# Reading a minibinder's interface with Acid_4414

The target was the bacterial UPF0235 protein Acid_4414: MARLTVRVHPRARRSEITGRLGDAWKLALAAPPVDGKANDECVRFLAGWAGVPRSRVRIVTGLTSRIKVVEIEGVPQEDLERRLKASP

The starting design was a 94-residue helical minibinder: SPSPADRRRARRLHRRLARRFMRRLRRFYRRHRRSPGFQELYARLADELNDEMRREFRRVRLSPELRFILIDEVQDMFDEFFDAAMEERERLRQ

Modelled complex:
Amino acid sequence: MARLTVRVHPRARRSEITGRLGDAWKLALAAPPVDGKANDECVRFLAGWAGVPRSRVRIVTGLTSRIKVVEIEGVPQEDLERRLKASP
Amino acid sequence: SPSPADRRRARRLHRRLARRFMRRLRRFYRRHRRSPGFQELYARLADELNDEMRREFRRVRLSPELRFILIDEVQDMFDEFFDAAMEERERLRQ
Repeated sequence: MARLTVRVHPRARRSEITGRLGDAWKLALAAPPVDGKANDECVRFLAGWAGVPRSRVRIVTGLTSRIKVVEIEGVPQEDLERRLKASP
Repeated sequence: SPSPADRRRARRLHRRLARRFMRRLRRFYRRHRRSPGFQELYARLADELNDEMRREFRRVRLSPELRFILIDEVQDMFDEFFDAAMEERERLRQ
């Protein structure tokens, strides 16, 4: 079980990790700023990025906030952090 | 489009909410700035504040245009606070 904090930016041309913010990560989302759609895209992107089914990704806190805590099953925390630090 | 009176009402509401939310965010930071669970605690508080904001905007009956603008301004204020907090916390670790 891994845990990730993201600060999301909607209305992007494509979904991508765009940078670091201390222990949190900036995430651009190709979705409108409507909470439901941005949350769906956050889950979809992170599942694809982590290589797990969408059912293993959930937003546990921050459903109405730009700051979201996400849990990802099937990826060790250390593996997730290594992949994030390798991202530009 | 919103009238001048509607804009003045919206600005008064925004100032009141911003002042209240910033007091709560500052108190939260003083209490939790060294906490290992800071980010999750912040996300919970931000959900609470966003729920409060939505209820206030529904009660005031602002036009949809004014509501979206004020929500964005409050979210930008939250982002500025969070960014500053995370930068300071990183310095404290070093």

The site combined a patch of strands, including the target's Thr5, Arg7, Leu21, Ala24 and Ile67, with loops carrying Asp23, Asp35 and the stretch from Gly62 to Arg66. The binder met it mainly with its second and third helices.

All structures and binding effects described here came from computation rather than measurement. Each step made one or more substitutions in the parent, the best design up to that point, and was compared with it.

## The binder's helical face

Step 1 combined Y42N, R44K, D47Y and D79L, and was predicted to impair binding severely. In the parent, Tyr42 and Arg44 rested against the target's Ile67 and Thr61, respectively. The binder's Asp47 hydrogen-bonded to the target's Gly62–Thr64 loop, while its Asp79 formed salt bridges with the target's Arg7 and Arg66. The variant could not be placed reliably on the target, and no single substitution could be blamed.

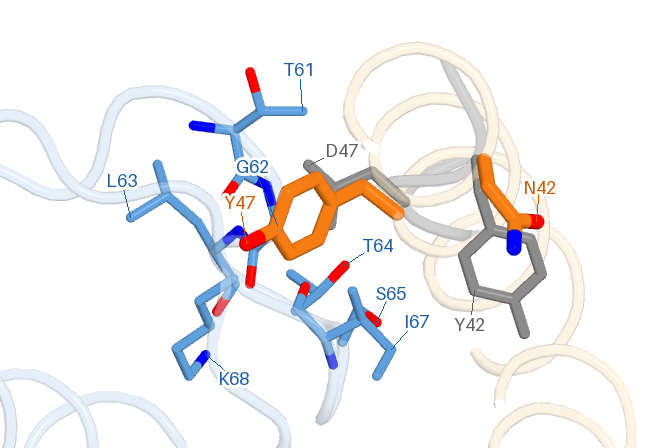
D47Y and Y42N are laid onto the parent's pose near target Thr61–Ser65 and Ile67, with old side chains gray, new ones orange and target residues blue. Only one of the repeated predictions is pictured each time, with dashes for its possible hydrogen bonds; the text counts only contacts that most of the models share.

Step 2 tried E40S, D51E, D76I and F82W, which also greatly impaired predicted binding. It removed the acids that had paired binder Glu40 with target Arg3 and binder Asp76 with target Arg66. It also enlarged the binder's Phe82, which had nestled against the target's Leu21, Ala24 and Ile67. Lost charge pairing or crowding may have contributed, but no dependable model of the complex emerged.

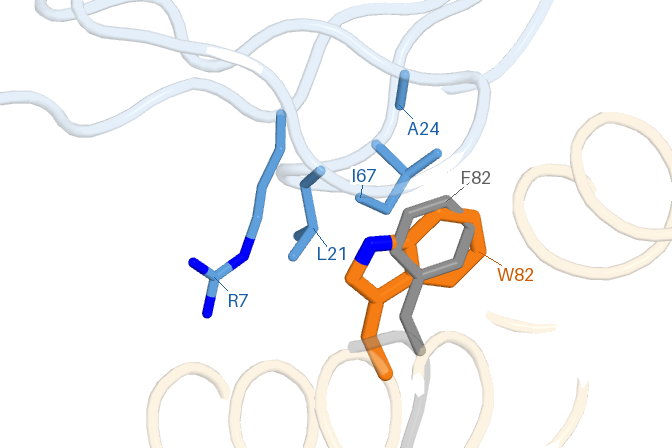
F82W is shown beside target Arg7, Leu21, Ala24 and Ile67.

Step 3 introduced H32Y, R33K, Q39V and M86E. Together they were predicted to improve binding, and the variant became the parent. Binder positions 32 and 33 made no lasting target contact before or after. Val39 gave up glutamine's hydrogen bond to the target's Thr5 but still lay against Thr5 and Asp23. Like the methionine it replaced, Glu86 touched the target's Leu21 and Gly22, and it added a hydrogen bond to the backbone of Asp23, despite their shared negative charge.

Elsewhere, the binder's Asp72 and Arg89 gained salt bridges to the target's Arg66 and Asp23, respectively, and binder Asp51 replaced Asn50 as a hydrogen-bond partner of target Thr64. The credit belonged to the substitutions as a group.

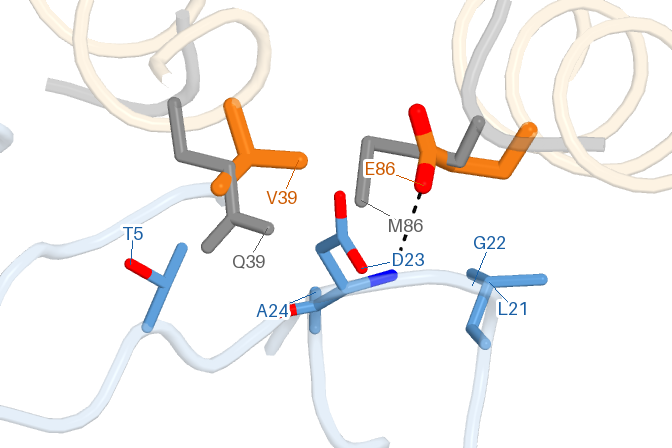
M86E and Q39V appear with target Thr5 and Leu21–Ala24.

Step 4 made F57M alone, and modelled binding was impaired. Neither side chain at this second-helix position kept contact with the target. Even so, binder Val39 lost touch with target Asp23, and the hydrogen bond to target Thr64 passed from the binder's Asp51 back to Asn50. The phenylalanine may have supported the interface indirectly, through the binder's own packing.

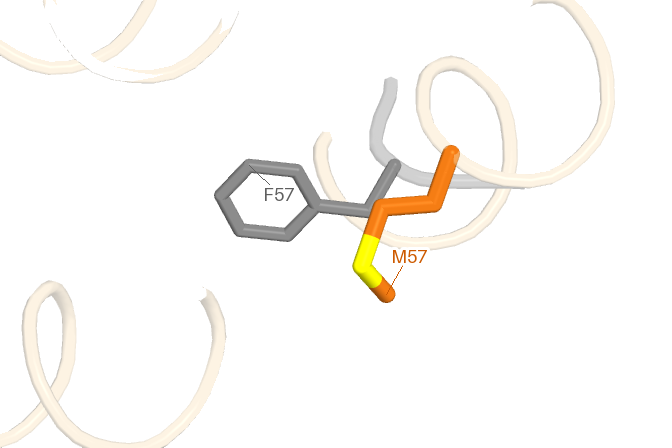
F57M is shown with no target residue near enough to be drawn.

## The target's arginines and surrounding loops

In step 5, D79W was predicted to impair binding sharply. The parent's Asp79, on the third helix, had paired with the target's Arg7 and Arg66. The tryptophan variant gave no trustworthy bound arrangement, perhaps because its large ring system could not fit beside those arginines.

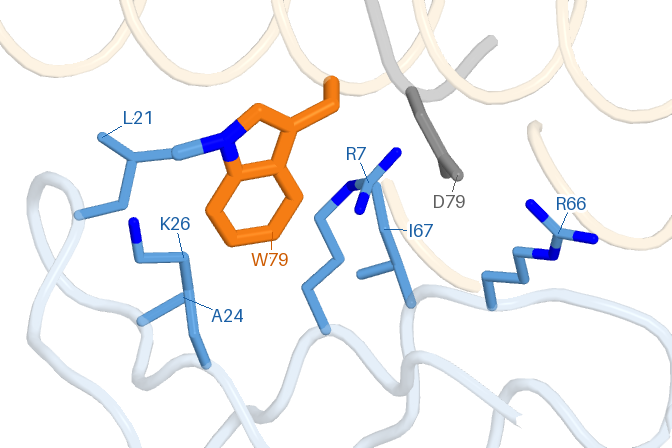
D79W appears among target residues including Arg7, Leu21, Arg66 and Ile67.

Step 6, F68E, left predicted binding essentially unchanged and was not kept. The third-helix phenylalanine had leaned on the target's Pro33, whereas glutamate only grazed its Arg11. Binder Asp47 also lost its hydrogen bond to the backbone of target Leu63. Neither lost contact seemed essential.

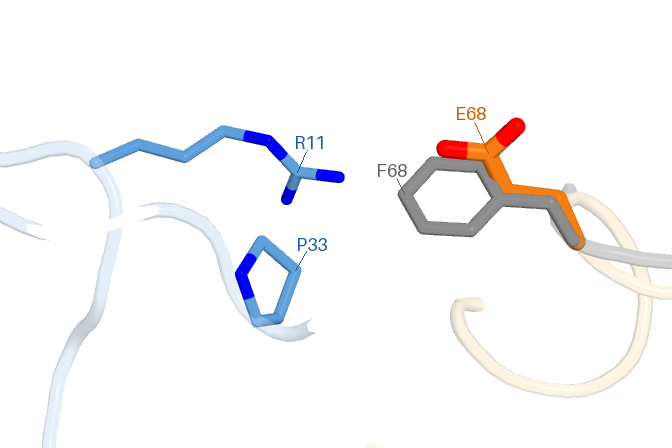
F68E is shown with target Arg11 and Pro33.

Step 7 brought together E40Y, R54K, Q75R and R93M, and computed binding was heavily impaired. Tyr40 traded a salt bridge with the target's Arg3 for contact with its Val69, and Met93 abandoned the salt bridge to target Asp23. The binder's Lys54 kept the pairing with target Asp35, which binder Arg75 now joined, while ceasing to rest on target Arg66. The added salt bridge apparently could not offset the other changes.

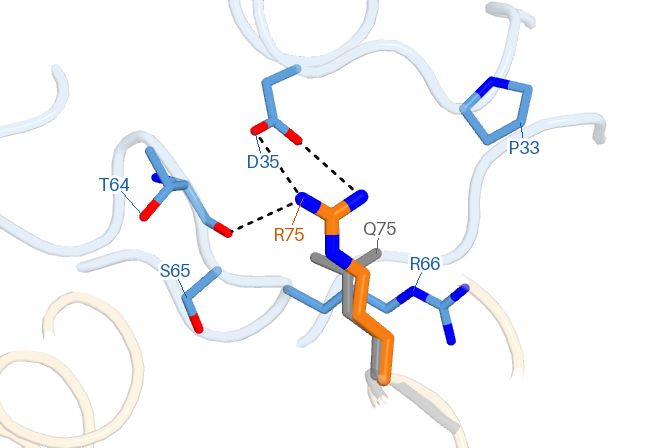
Q75R appears beside target Pro33, Asp35 and Thr64–Arg66.

Step 8 combined V39K, D47S, D83M and E90Q, with a large predicted impairment of binding. The parent's Asp47 had gripped the target's Gly62–Thr64 loop, and its Asp83 had paired with target Arg7. Serine is shorter and methionine is nonpolar, so neither was a close replacement. Binder Val39 had touched target Thr5 and Asp23, and binder Glu90 had touched target Gly22. The variant's placement was too uncertain to reveal new contacts.

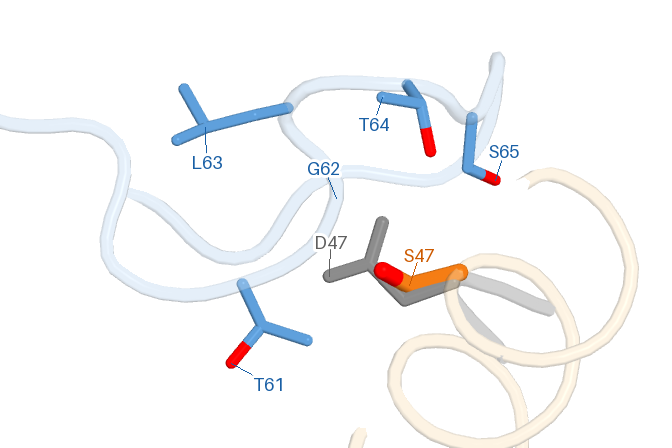
D47S is laid onto the parent's pose beside target Thr61–Ser65.

Step 9 tested D79R, which was predicted to impair binding greatly. The salt bridges from this position to the target's Arg7 and Arg66 disappeared, and a positive charge now sat close to Arg7. The binder's Asp76 lost its own pairing with target Arg66 as well. Repulsion and bulk were both plausible causes.

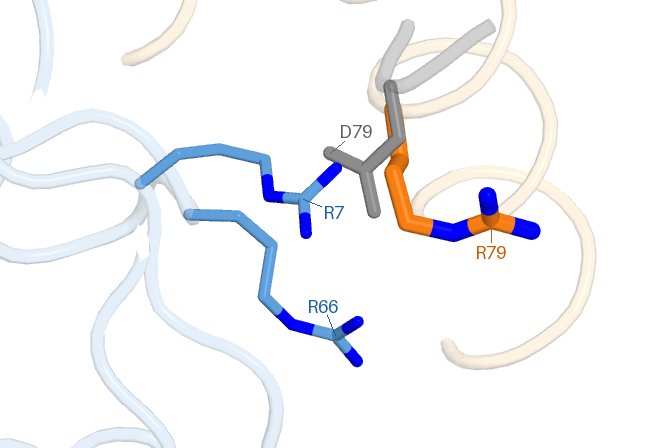
D79R is shown with target Arg7 and Arg66.

Step 10 made E40R, E86Y, E90W and R93E, and predicted binding was again badly impaired. Charges were reversed at binder positions 40 and 93, which had complemented the target's Arg3 and Asp23. Large aromatic groups also replaced the glutamates lying against target Gly22. Either kind of change could have been disruptive, and no reliable complex was available to distinguish them.

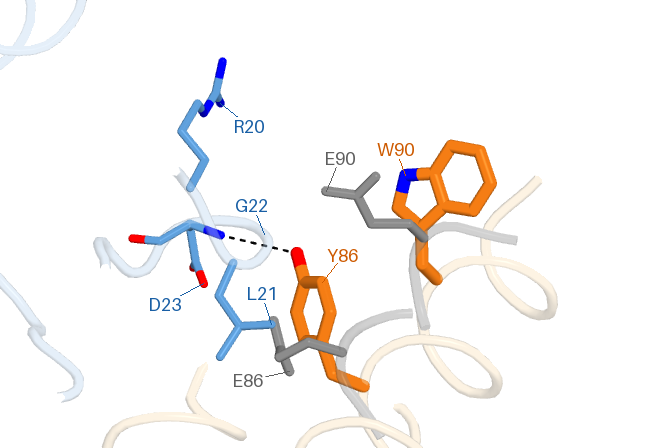
E86Y and E90W appear alongside target Arg20–Asp23.

Step 11 tested D79A, which was predicted to improve binding and was carried into the new parent. Alanine surrendered the salt bridges to the target's Arg7 and Arg66 and simply tucked against Arg66. The binder's Asn50 again took over from Asp51 in hydrogen-bonding to target Thr64.

Set beside tryptophan and arginine, alanine suggested that binder position 79 needed a small side chain more than a negative charge. A charged group must shed water to enter an interface, and salt bridges do not always repay that cost.

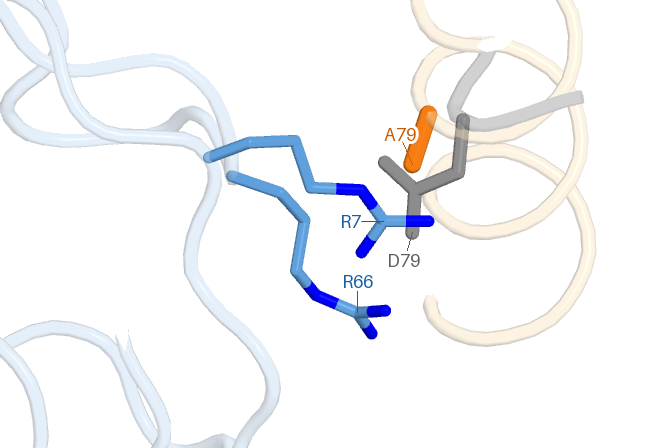
D79A is shown with target Arg7 and Arg66.

## The target's Gly62 loop and the strands

Step 12 combined D47E, N50K, D76Y and D83E, which strongly impaired modelled binding. Glu47 still held the target's Gly62 but no longer bonded to its Thr64, while the binder's Lys50 and Glu83 preserved their predecessors' contacts. Tyr76 lost the salt bridge to target Arg66 and merely brushed Arg7, and binder Ala79 also lost contact with Arg66. Disruption around that arginine may have mattered, although this step did not isolate it.

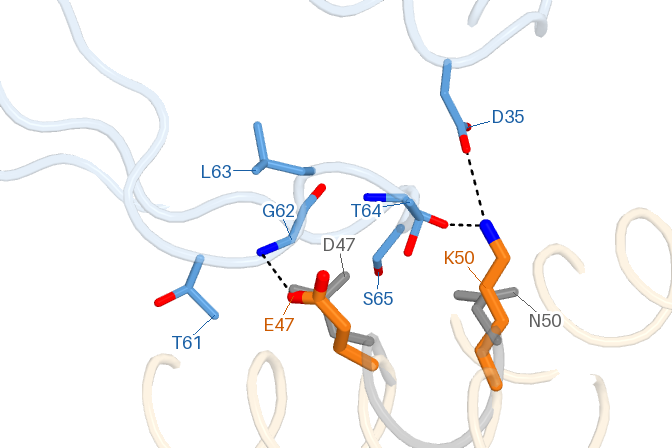
D47E and N50K appear near target Asp35 and Thr61–Ser65.

In step 13, V39I was predicted to impair binding. Isoleucine retained valine's contacts with the target's Thr5 and Asp23 and reached Ala24 too. Farther along the second helix, however, binder Glu40 and Ala43 lost contact with target Val69 and Ile67, respectively. The extra carbon may have nudged the helix away from the strands.

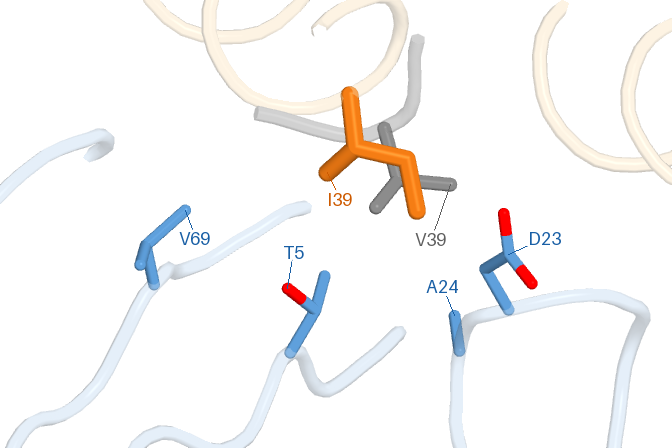
V39I is shown with target Thr5, Asp23, Ala24 and Val69.

Step 14, E80D, made no appreciable difference to predicted binding, so the parent stayed. Both acids at this third-helix position only skimmed the target's Arg7, leaving little for a shorter side chain to alter.

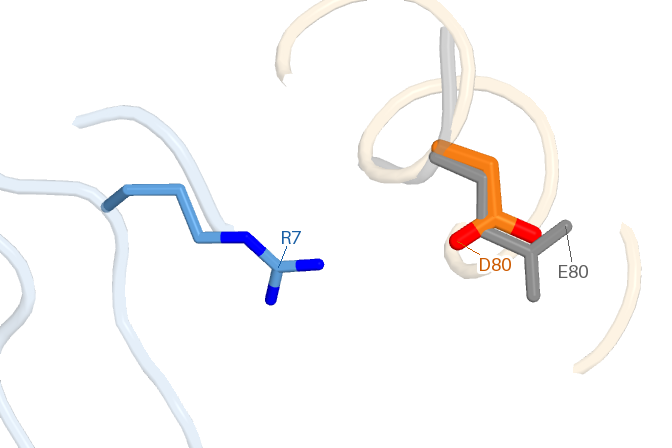
E80D appears beside target Arg7.

Step 15 introduced D47Y, N50R, R54Q and E86L, and was predicted to impair binding severely. Tyr47 made only glancing contact with the target loop that aspartate had hydrogen-bonded. Gln54 lost the salt bridge to target Asp35, although binder Arg50 picked one up. Leu86 kept contact with the target's Leu21 but not Gly22 or Asp23, and binder Ala43 came away from target Thr61 and Ile67. As in step 7, a new charge pair did not rescue the combination.

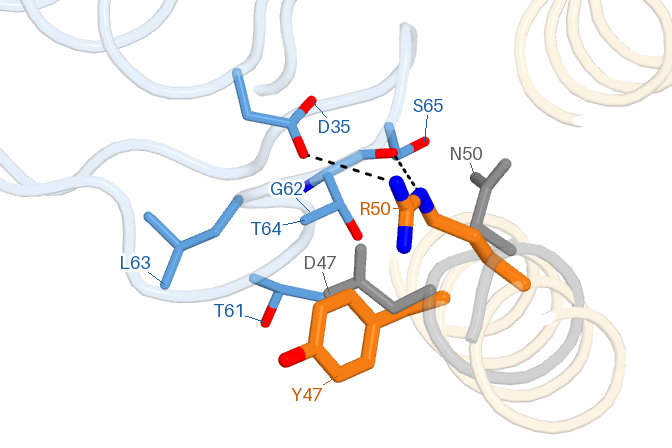
D47Y and N50R are shown near target Asp35 and Thr61–Ser65.

Step 16 made D47E alone; computed binding stayed about level, and the substitution was not adopted. Glutamate kept the hydrogen bond to the backbone of target Gly62 and exchanged the bonds to Thr64 for one to the Leu63 backbone. The loop thus seemed to accept either acid, probably because both offer a carboxylate to backbone NH groups. D47E by itself therefore did not explain step 12.

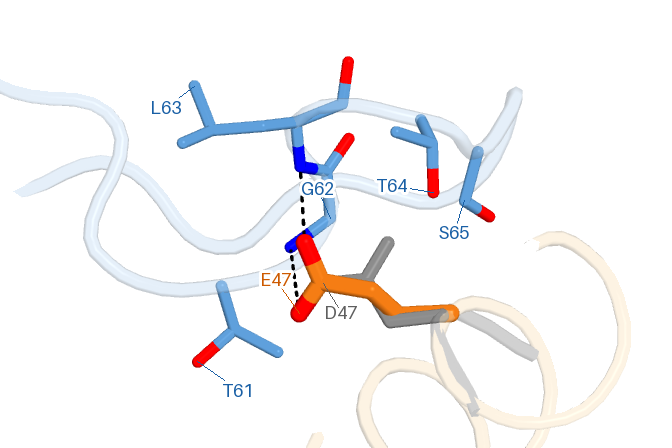
D47E appears beside target Thr61–Ser65.

## The whole interface

The best design was the one from step 11, carrying H32Y, R33K, Q39V, D79A and M86E. These substitutions together were predicted to improve binding greatly over the start, and the interface was modelled with confidence.

Its sequence was: SPSPADRRRARRLHRRLARRFMRRLRRFYRRYKRSPGFVELYARLADELNDEMRREFRRVRLSPELRFILIDEVQDMFAEFFDAAEEERERLRQ

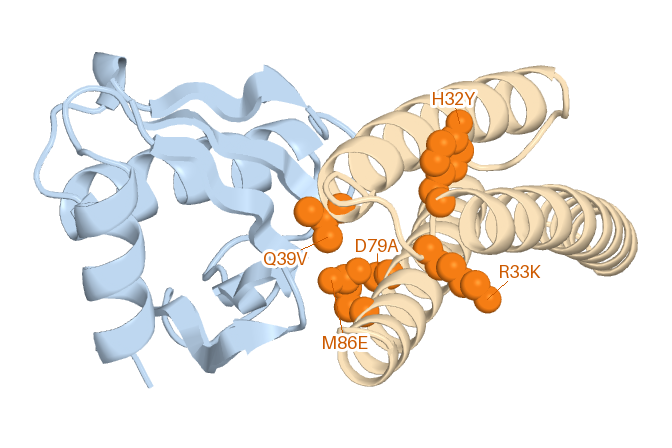
The final complex is shown with the target pale blue, the binder pale orange and side chains that differ from the start as orange spheres.

On the binder's second helix, the predictions favored an acid at position 47 facing the target's Gly62–Thr64 loop, valine over isoleucine at 39, and phenylalanine over methionine at 57. On the third, they favored a small side chain at 79, with alanine ahead of aspartate and far ahead of tryptophan or arginine.

The favored design also laid Tyr42, Ala43 and Phe82 against the target's hydrophobic patch around Ile67. Complementary charges surrounded this patch: binder Asp72 and Asp76 met target Arg66, binder Asp83 met target Arg7, binder Arg54 met target Asp35, and binder Arg89 and Arg93 met target Asp23. None of these binder residues was substituted alone, so their individual worth remained uncertain.

Overall, the predictions favored preserving that packing and charge pattern, while avoiding bulk or positive charge at binder position 79 and combinations that stripped the acid from position 47 or broke the surrounding charge pairs.